Antibody Fv designs against a Nocardia nova TY-Chap domain

The starting design is an antibody Fv that sits mainly on the beta strands of its target, a TY-Chap N-terminal domain-containing protein from Nocardia nova. All structures here are predictions, and every effect on binding is estimated from those models, not measured.

Target sequence: MDEVVALVRRTLAATTGDGDDVAVLTAGAGFVQWLGYPDAVQIEITHPALAQRKSWWRRSSPPNPLREAKIAALTDLGFTQGPVNYGREISTTELDWDQIAAIIASVLDRVLDVRDADSISIETF

Starting design: VH: DVQLQESGPSLVKPSQTLSLTCSVTGDSVTSQYWSWIRKFPGNRLEYMGYVLTNGKTSYNPSLKSRISITRDTSKNQYYLDLNSVTTEDTATYYCANLAKGYWGQGTLVTVSA VL: DIVLTQSPATLSVTPGNSVSLSCRASQSISFLFHWYQQKSHESPRLLIKAVSRLVSGIPSRFSGSGSGTDFTLSINSVETEDFGMYFCQQYSNGQYTFGGGTKLEIK

Here is the predicted structure of the unmutated complex.
Amino acid sequence: MDEVVALVRRTLAATTGDGDDVAVLTAGAGFVQWLGYPDAVQIEITHPALAQRKSWWRRSSPPNPLREAKIAALTDLGFTQGPVNYGREISTTELDWDQIAAIIASVLDRVLDVRDADSISIETF
Amino acid sequence: DVQLQESGPSLVKPSQTLSLTCSVTGDSVTSQYWSWIRKFPGNRLEYMGYVLTNGKTSYNPSLKSRISITRDTSKNQYYLDLNSVTTEDTATYYCANLAKGYWGQGTLVTVSA
Amino acid sequence: DIVLTQSPATLSVTPGNSVSLSCRASQSISFLFHWYQQKSHESPRLLIKAVSRLVSGIPSRFSGSGSGTDFTLSINSVETEDFGMYFCQQYSNGQYTFGGGTKLEIK
């Protein structure tokens, strides 16, 4: 877990300064992505378990405990559902970069089930 | 300063396997994910798949099990194998990193009897 | 799967005039949306990343905008070097898709 926080923190540093400004962290079937600013970050999350399945014979999806648990984790971490993905915008007037990195690492742990930094594939641009 | 170069045959017969190589210079094949894209006659682009930094792959579902993307870290290369080709696979094939906007020059592969 | 529909398919313009190219998504997409240019006998070139962020070295006459399902590439005062194909591209849920392209040609 400390290694994941460190990886995220370095990626934030690389994407909130004068260099790149987009990051995509892929873990298994899910990903965390963000737009970086010098003083803020717009974070989005997706995972197949967050998807709502519909059947032609049902008006609504049946309950899904895995999906509900991941939504609860995202809500606890301050994320809300947007048009496409769950997201949160965080300003450095609210939280410092170390705290933001800890939040992103918690999403990787609780939503993407990441335990090992080596399982994360990173693209920045 | 990152450069990608495709190589392989320009003519392949139907039912055979199309095999291409991408040589990467200026970056490590393990430091980014790398993809294959093709452009059909008529200028339609199709994303084929990529290999991740950890060696796992992701493929366009339309290519199902006929595609294989592999890499060789000692040669700093990655590869495309497309099985059971037909004339509809005639296209210009590119190796690319879509996130960074790096593209090879492209290589035309014609599938013809 | 997300389908990107570009319009018009062909746009004829006299150099010096301004144009806008449309890309519409079959469902809402996030900010991983890019514009590429491809001139004859060249590889595609990334113009704009993340909807509106101009890539280093690309002239400022290019700009991008949009959100949700509707995205636009604008070229202010088209130059002769701008003729060629333009593609939109998105990344969502591990999938890359391209639009069918718009050909920008001299009128």
């Amino acid at each position: 877990m400390d290694e994941v926080v460190a990886l995220v923190r370095r990626t934030l540093a690389a994407t909130t300064g004068d260099g790149d400004d987009v990051a995509v962290l892929t873990a298994g079937a899910g990903f965390v992505q963000w737009l970086g600013y010098p003083d803020a970050v717009q974070i989005e999350i997706t995972h197949p378990a967050l998807a709502q399945r519909k059947s032609w014979w049902r008006r609504s999806s049946p309950p899904n405990p895995l999906r509900e648990a991941k939504i609860a984790a995202l809500t606890d971490l301050g994320f809300t559902q947007g048009p496409v993905n769950y997201g949160r915008e965080i300003s450095t007037t609210e939280l410092d970069w170390d705290q933001i990195a800890a939040i992103i690492a918690s999403v990787l742990d609780r939503v993407l089930d990441v335990r090992d930094a080596d399982s994360i594939s990173i693209e920045t641009f | 300063d990152v450069q990608l170069q495709e190589s392989g045959p320009s003519l392949v017969k139907p039912s055979q396997t199309l095999s291409l190589t991408c040589s990467v210079t200026g970056d490590s094949v393990t430091s980014q994910y790398w993809s294959w894209i093709r452009k059909f006659p008529g200028n339609r682009l199709e994303y084929m798949g990529y290999v991740l930094t950890n060696g796992k792959t992701s493929y366009n579902p339309s290519l199902k099990s006929r595609i294989s993307i592999t890499r060789d870290t000692s040669k700093n290369q990655y590869y495309l194998d497309l099985n059971s080709v037909t004339t509809e696979d005639t296209a210009t094939y590119y190796c690319a990193n879509l996130a960074k906007g790096y593209w090879g020059q492209g290589t035309l592969v014609t599938v013809s009897a | 799967d997300i389908v990107l529909t570009q319009s018009p398919a062909t746009l004829s313009v006299t150099p010096g005039n301004s144009v806008s190219l449309s890309c519409r998504a079959s469902q809402s997409i996030s900010f991983l949306f890019h514009w590429y240019q491809q001139k004859s006998h060249e590889s595609p070139r990334l113009l704009i990343k993340a909807v509106s962020r101009l890539v280093s070295g690309i002239p400022s006459r290019f700009s991008g905008s949009g959100s949700g399902t509707d995205f636009t590439l604008s070229i202010n005062s088209v130059e002769t070097e701008d003729f060629g194909m333009y593609f939109c591209q998105q990344y969502s849920n591990g999938q890359y898709t391209f639009g069918g392209g718009t050909k920008l040609e001299i009128k």

HC and LC mark the binder's heavy and light chains, each numbered sequentially. LC F31 lies on target Q33, W34, L35 and E44, and LC S30 hydrogen bonds to that same glutamate. LC K49 and LC R53 form salt bridges with target D21. Near the target's C-terminal end, HC Y33 rests on target E123, while HC A99, LC L32 and LC H34 gather around target F125. Each design is built on and compared with the template, the best design so far.

LC F31H together with LC R53G is predicted to be damaging. The model cannot place this variant reliably, so only the old contacts offer clues. Histidine is smaller and more polar than the CDR-L1 phenylalanine, and glycine in CDR-L2 gives up both the salt bridge to target D21 and the packing on target L35. Either edit could be responsible.

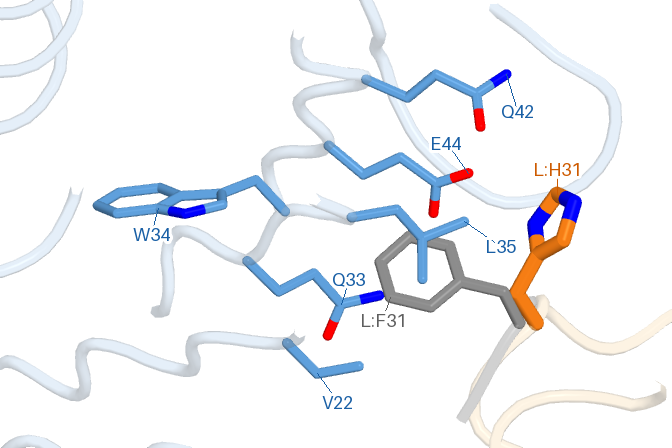
LC F31H, overlaid on the earlier pose near target Q33, W34, L35 and E44, with the old side chain gray, the new one orange and the target blue. Here and below, any dashes link polar atoms that lie close in one sampled model; the text counts only contacts that most of the models share.

LC S30V comes out behind in the prediction, and its pose is uncertain. Valine has no hydroxyl to donate to target E44, and it would put a nonpolar branch beside that carboxylate. The lost hydrogen bond is a plausible cause.

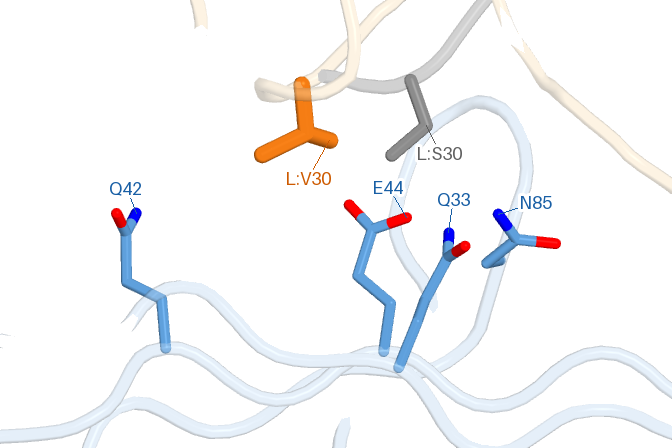
LC S30V with target Q33, Q42, E44 and N85.

HC Y33Q is a predicted gain. The CDR-H1 tyrosine only leans on target E123, whereas glutamine keeps that contact and adds a hydrogen bond. A flexible amide probably suits the acidic side chain better than the ring does. This design becomes the template.

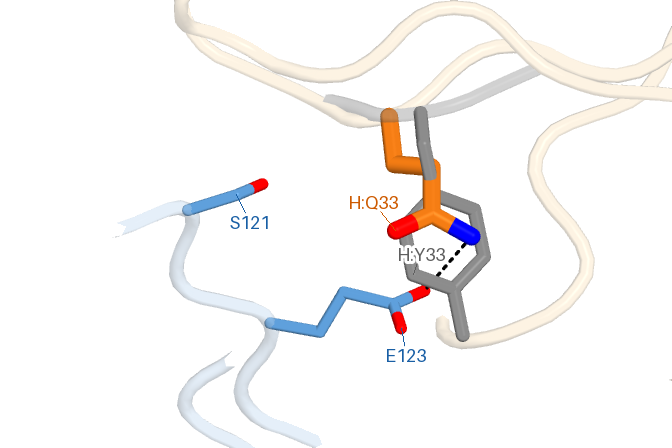
HC Y33Q beside target S121 and E123.

Combining HC T53Y, LC S30K and LC R53W is predicted to destabilize the complex severely, and no dependable pose emerges. In the template, HC T53 only grazes target S121 and I122, LC S30 bonds to target E44, and LC R53 pairs with target D21 while bonding to the backbone of target G36. Tryptophan cannot replace that salt bridge, and the other two edits add bulk. Their separate effects are unknown.

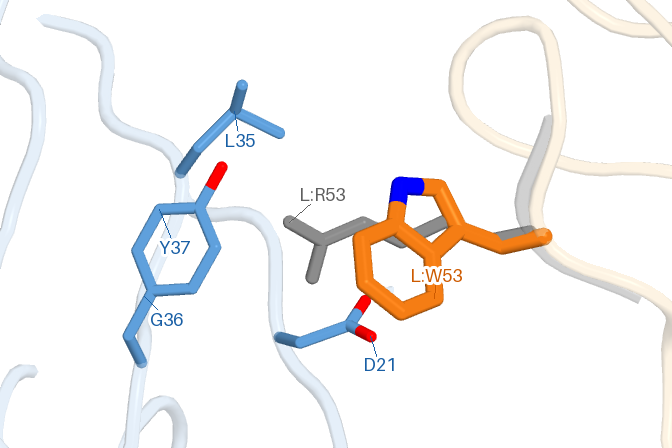
LC R53W, overlaid on the earlier pose, with target D21, L35, G36 and Y37.

With LC G94I, the design is less likely to bind, by the model. The CDR-L3 glycine hardly reaches target F31, while isoleucine packs on both that ring and target A29. The added contact does not explain the loss. The loop may need the backbone freedom that glycine allows.

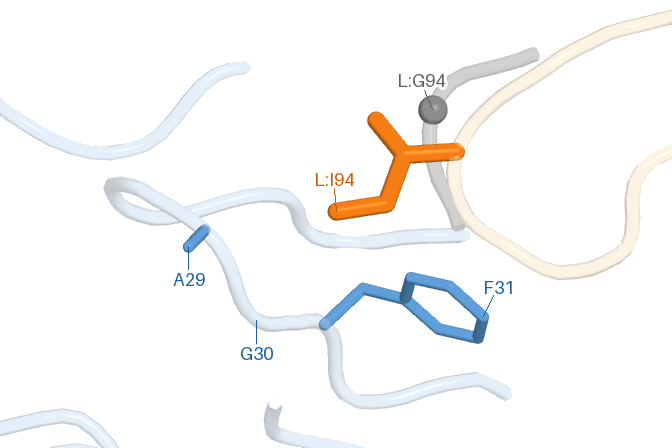
LC G94I next to target A29, G30 and F31.

LC S28W is predicted to be tolerated, with no real change. The CDR-L1 serine just brushes target V84, and tryptophan spreads over target P83 and V84. Covering this loop seems to earn little, so the serine stays.

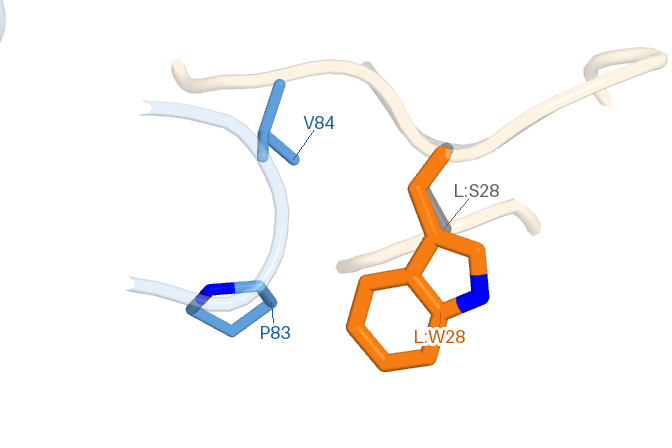
LC S28W beside target P83 and V84.

HC T53P, LC S30T and LC R53Y together give a large predicted loss, with no trustworthy placement on the target. Proline constrains the CDR-H2 backbone, threonine keeps a hydroxyl near target E44 but adds a methyl group, and tyrosine removes a positive charge beside target D21. All are possible causes, and none is isolated.

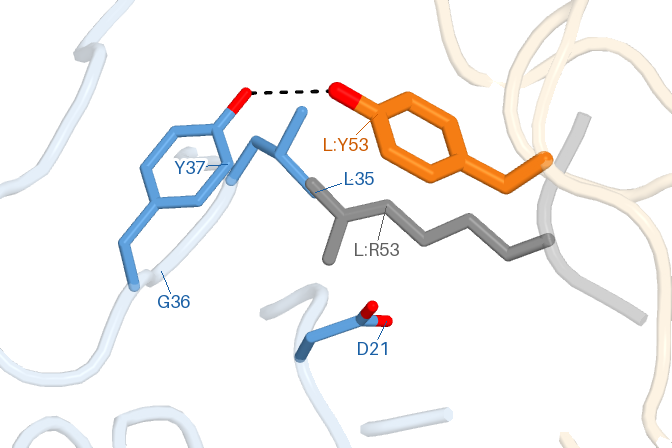
LC R53Y with target D21, L35, G36 and Y37.

HC S58F with LC A50V is predicted to stabilize the complex. The CDR-H2 serine has no consistent contact, but phenylalanine reaches target T26 and F31, a surface that suits an aromatic ring. In CDR-L2, valine packs on target L35, which alanine scarcely meets. The new packing presumably outweighs what is lost: the hydrogen bond from HC Q33 to target E123, and the contacts of LC L32 with target V24 and LC H34 with target F125. Credit cannot be divided between the edits, and both enter the template.

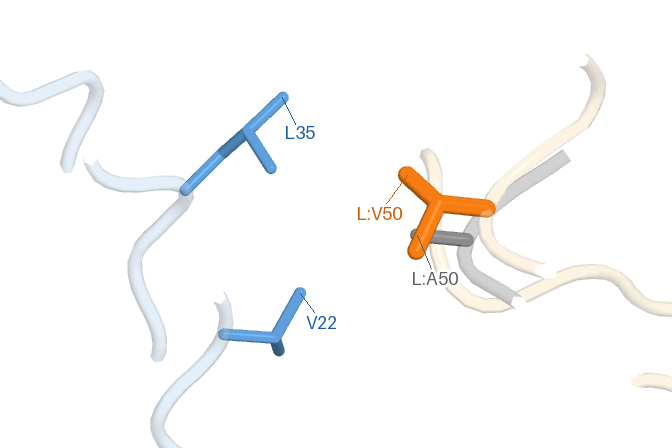
LC A50V near target V22 and L35.

LC S30D falls far behind in the prediction, and the model settles on no clear pose. Aspartate replaces a hydrogen-bond donor with a negative charge next to target E44. Repulsion on top of the lost bond would explain why it fares worse than valine did.

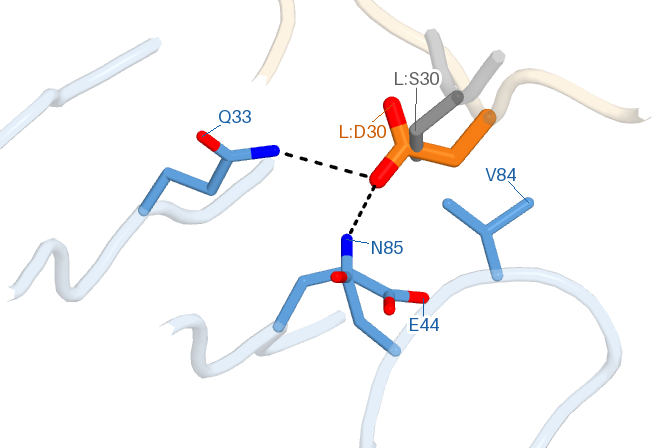
LC S30D with target Q33, E44, V84 and N85.

LC H34N makes essentially no predicted difference. In this template the CDR-L1 histidine only skims target F125, and the smaller asparagine has no lasting contact with the target. There appears to be little to lose, and histidine is kept.

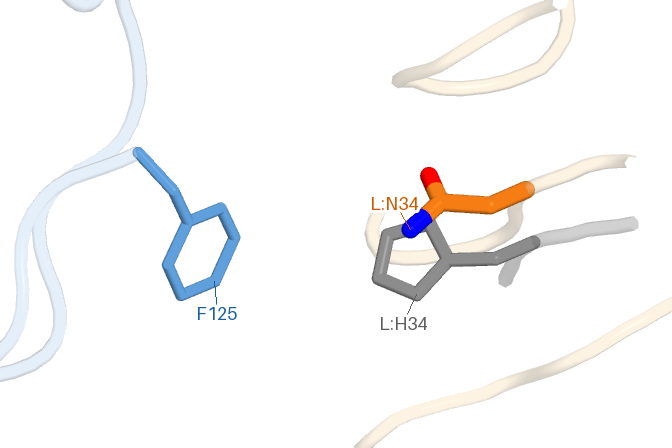
LC H34N near target F125.

LC V50L is predicted to be damaging. Valine packs on target L35, whereas leucine lies on target V22 instead, and LC F31 also picks up a contact with that residue. The longer side chain may fit less well here, though the contacts alone do not show why.

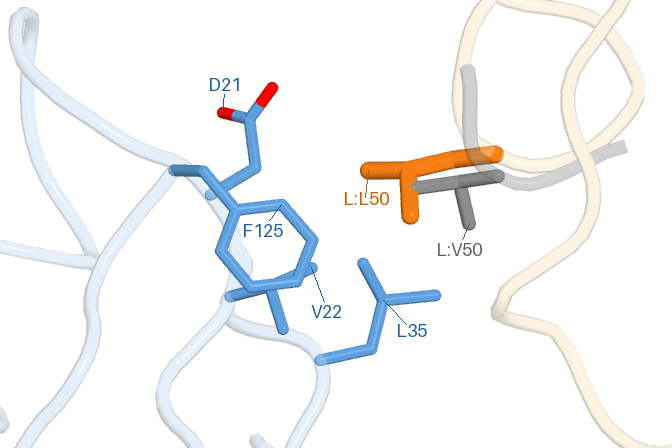
LC V50L among target D21, V22, L35 and F125.

LC Y91F is predicted to be advantageous. The CDR-L3 tyrosine makes only glancing contact with target V24, T26 and F31, while phenylalanine packs against the ring of target F31. Removing the hydroxyl probably lets the side chain settle into this largely nonpolar patch. The edit joins the template.

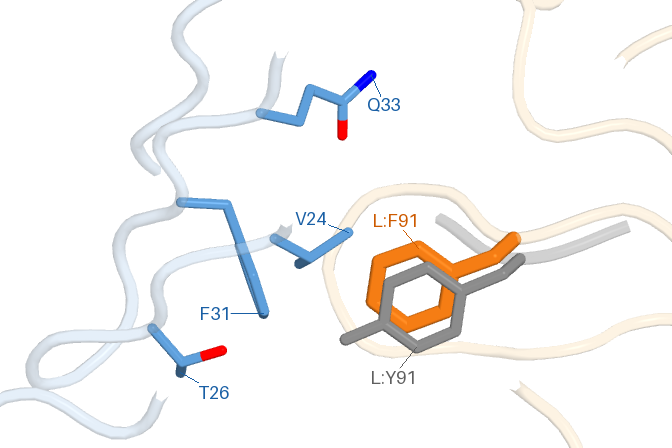
LC Y91F with target V24, T26, F31 and Q33.

HC Q32D with LC V50A comes out level in the prediction. The CDR-H1 glutamine is only marginally in touch with target E123, and aspartate brings a like charge close to it. The return to alanine gives up the packing on target L35. Elsewhere, LC S30 gains contact with target V84 and LC R53 bonds to the backbone of target D21, while LC L32 leaves target F125. These shifts may cancel, and the template is unchanged.

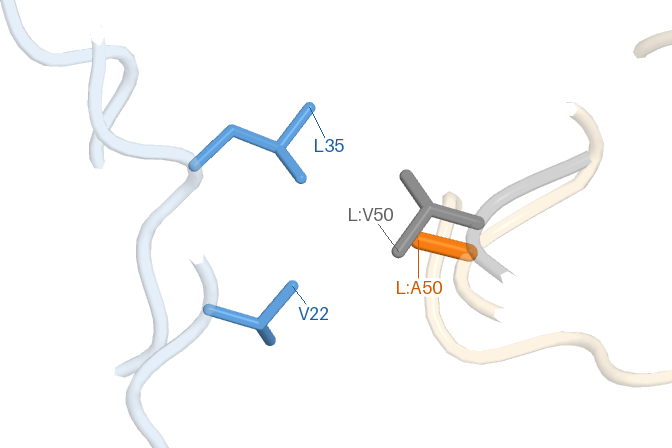
LC V50A beside target V22 and L35.

HC Q33H is tolerated in the model, without a gain. In this template the glutamine packs on target E123 and bonds to it through the backbone. Histidine also packs there, and forms hydrogen bonds with both target S121 and E123. Either polar side chain seems to serve, and glutamine remains.

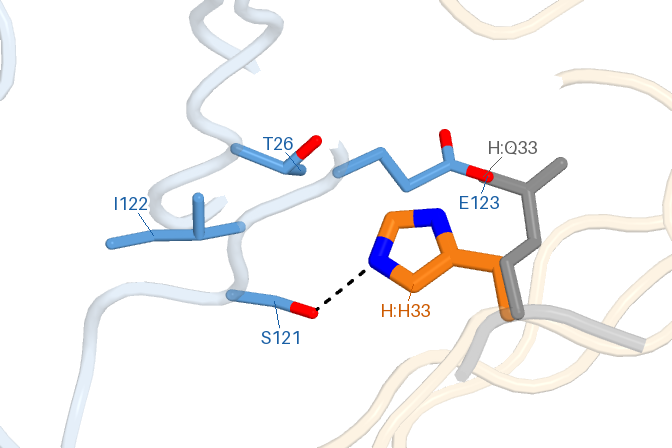
HC Q33H with target T26, S121, I122 and E123.

With HC Q32D, HC G101N and LC V50A, the design is more likely to bind, by the model. The aspartate now has no steady contact with the target, and alanine again loosens the packing on target L35. HC Q33 regains its earlier hydrogen bond to target E123, LC S30 meets target V84, and LC R53 bonds to the backbone of target D21. HC K100 loses its bond to the backbone of target T124, and LC L32 leaves target F125. Since the other two edits were neutral as a pair, HC G101N appears to make the difference in this background. Neither glycine nor asparagine holds a contact there, so the effect may be indirect, perhaps through the shape of CDR-H3. All three edits are kept.

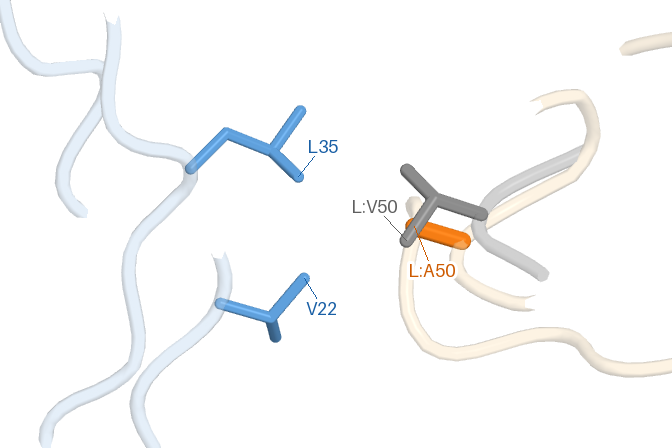
LC V50A with target V22 and L35.

That design is the best overall, far ahead of the start in the prediction and with a confidently modelled interface. It carries HC Q32D, Y33Q, S58F and G101N along with LC Y91F, and LC position 50 is back to its original alanine.

Final design: VH: DVQLQESGPSLVKPSQTLSLTCSVTGDSVTSDQWSWIRKFPGNRLEYMGYVLTNGKTFYNPSLKSRISITRDTSKNQYYLDLNSVTTEDTATYYCANLAKNYWGQGTLVTVSA VL: DIVLTQSPATLSVTPGNSVSLSCRASQSISFLFHWYQQKSHESPRLLIKAVSRLVSGIPSRFSGSGSGTDFTLSINSVETEDFGMYFCQQFSNGQYTFGGGTKLEIK

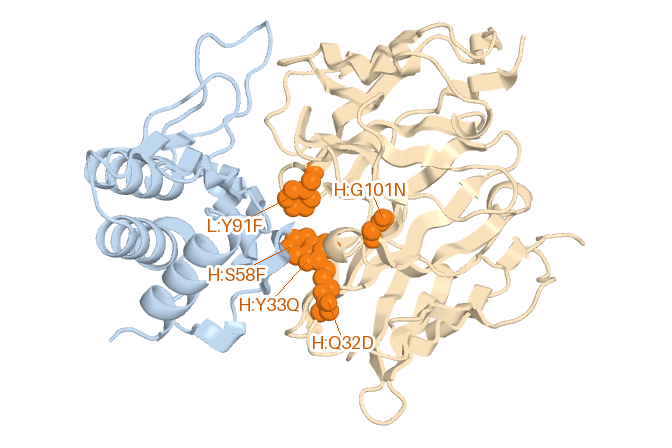
The whole final complex, with the target pale blue, the binder pale orange and the side chains that differ from the start as orange spheres.

The predictions favor a binder that meets this target's acidic residues with hydrogen-bond donors or positive charge. Target E44 prefers serine at LC position 30, the only residue tried there that gives a reliable pose. Target E123 suits glutamine or histidine at HC position 33, and also bonds to LC Y96 in the final model. Target D21 pairs with LC K49 and LC R53. Every design that replaces this arginine falls behind, although always with other edits present.

On the less polar surface, the models favor aromatic packing. Phenylalanine at LC position 91 covers target V24 and F31, and phenylalanine at HC position 58, introduced as one of a pair, covers target T26 and F31. LC F31 stays on target Q33, W34 and L35, while HC A99, LC H34 and LC K49 enclose target F125. Away from direct contact, asparagine is preferred to glycine at HC position 101 in the one background tested.

The predictions argue against an acidic or nonpolar residue at LC position 30, leucine at LC position 50 and isoleucine in place of LC G94. Extra contact alone, as with tryptophan at LC position 28, brings no expected benefit.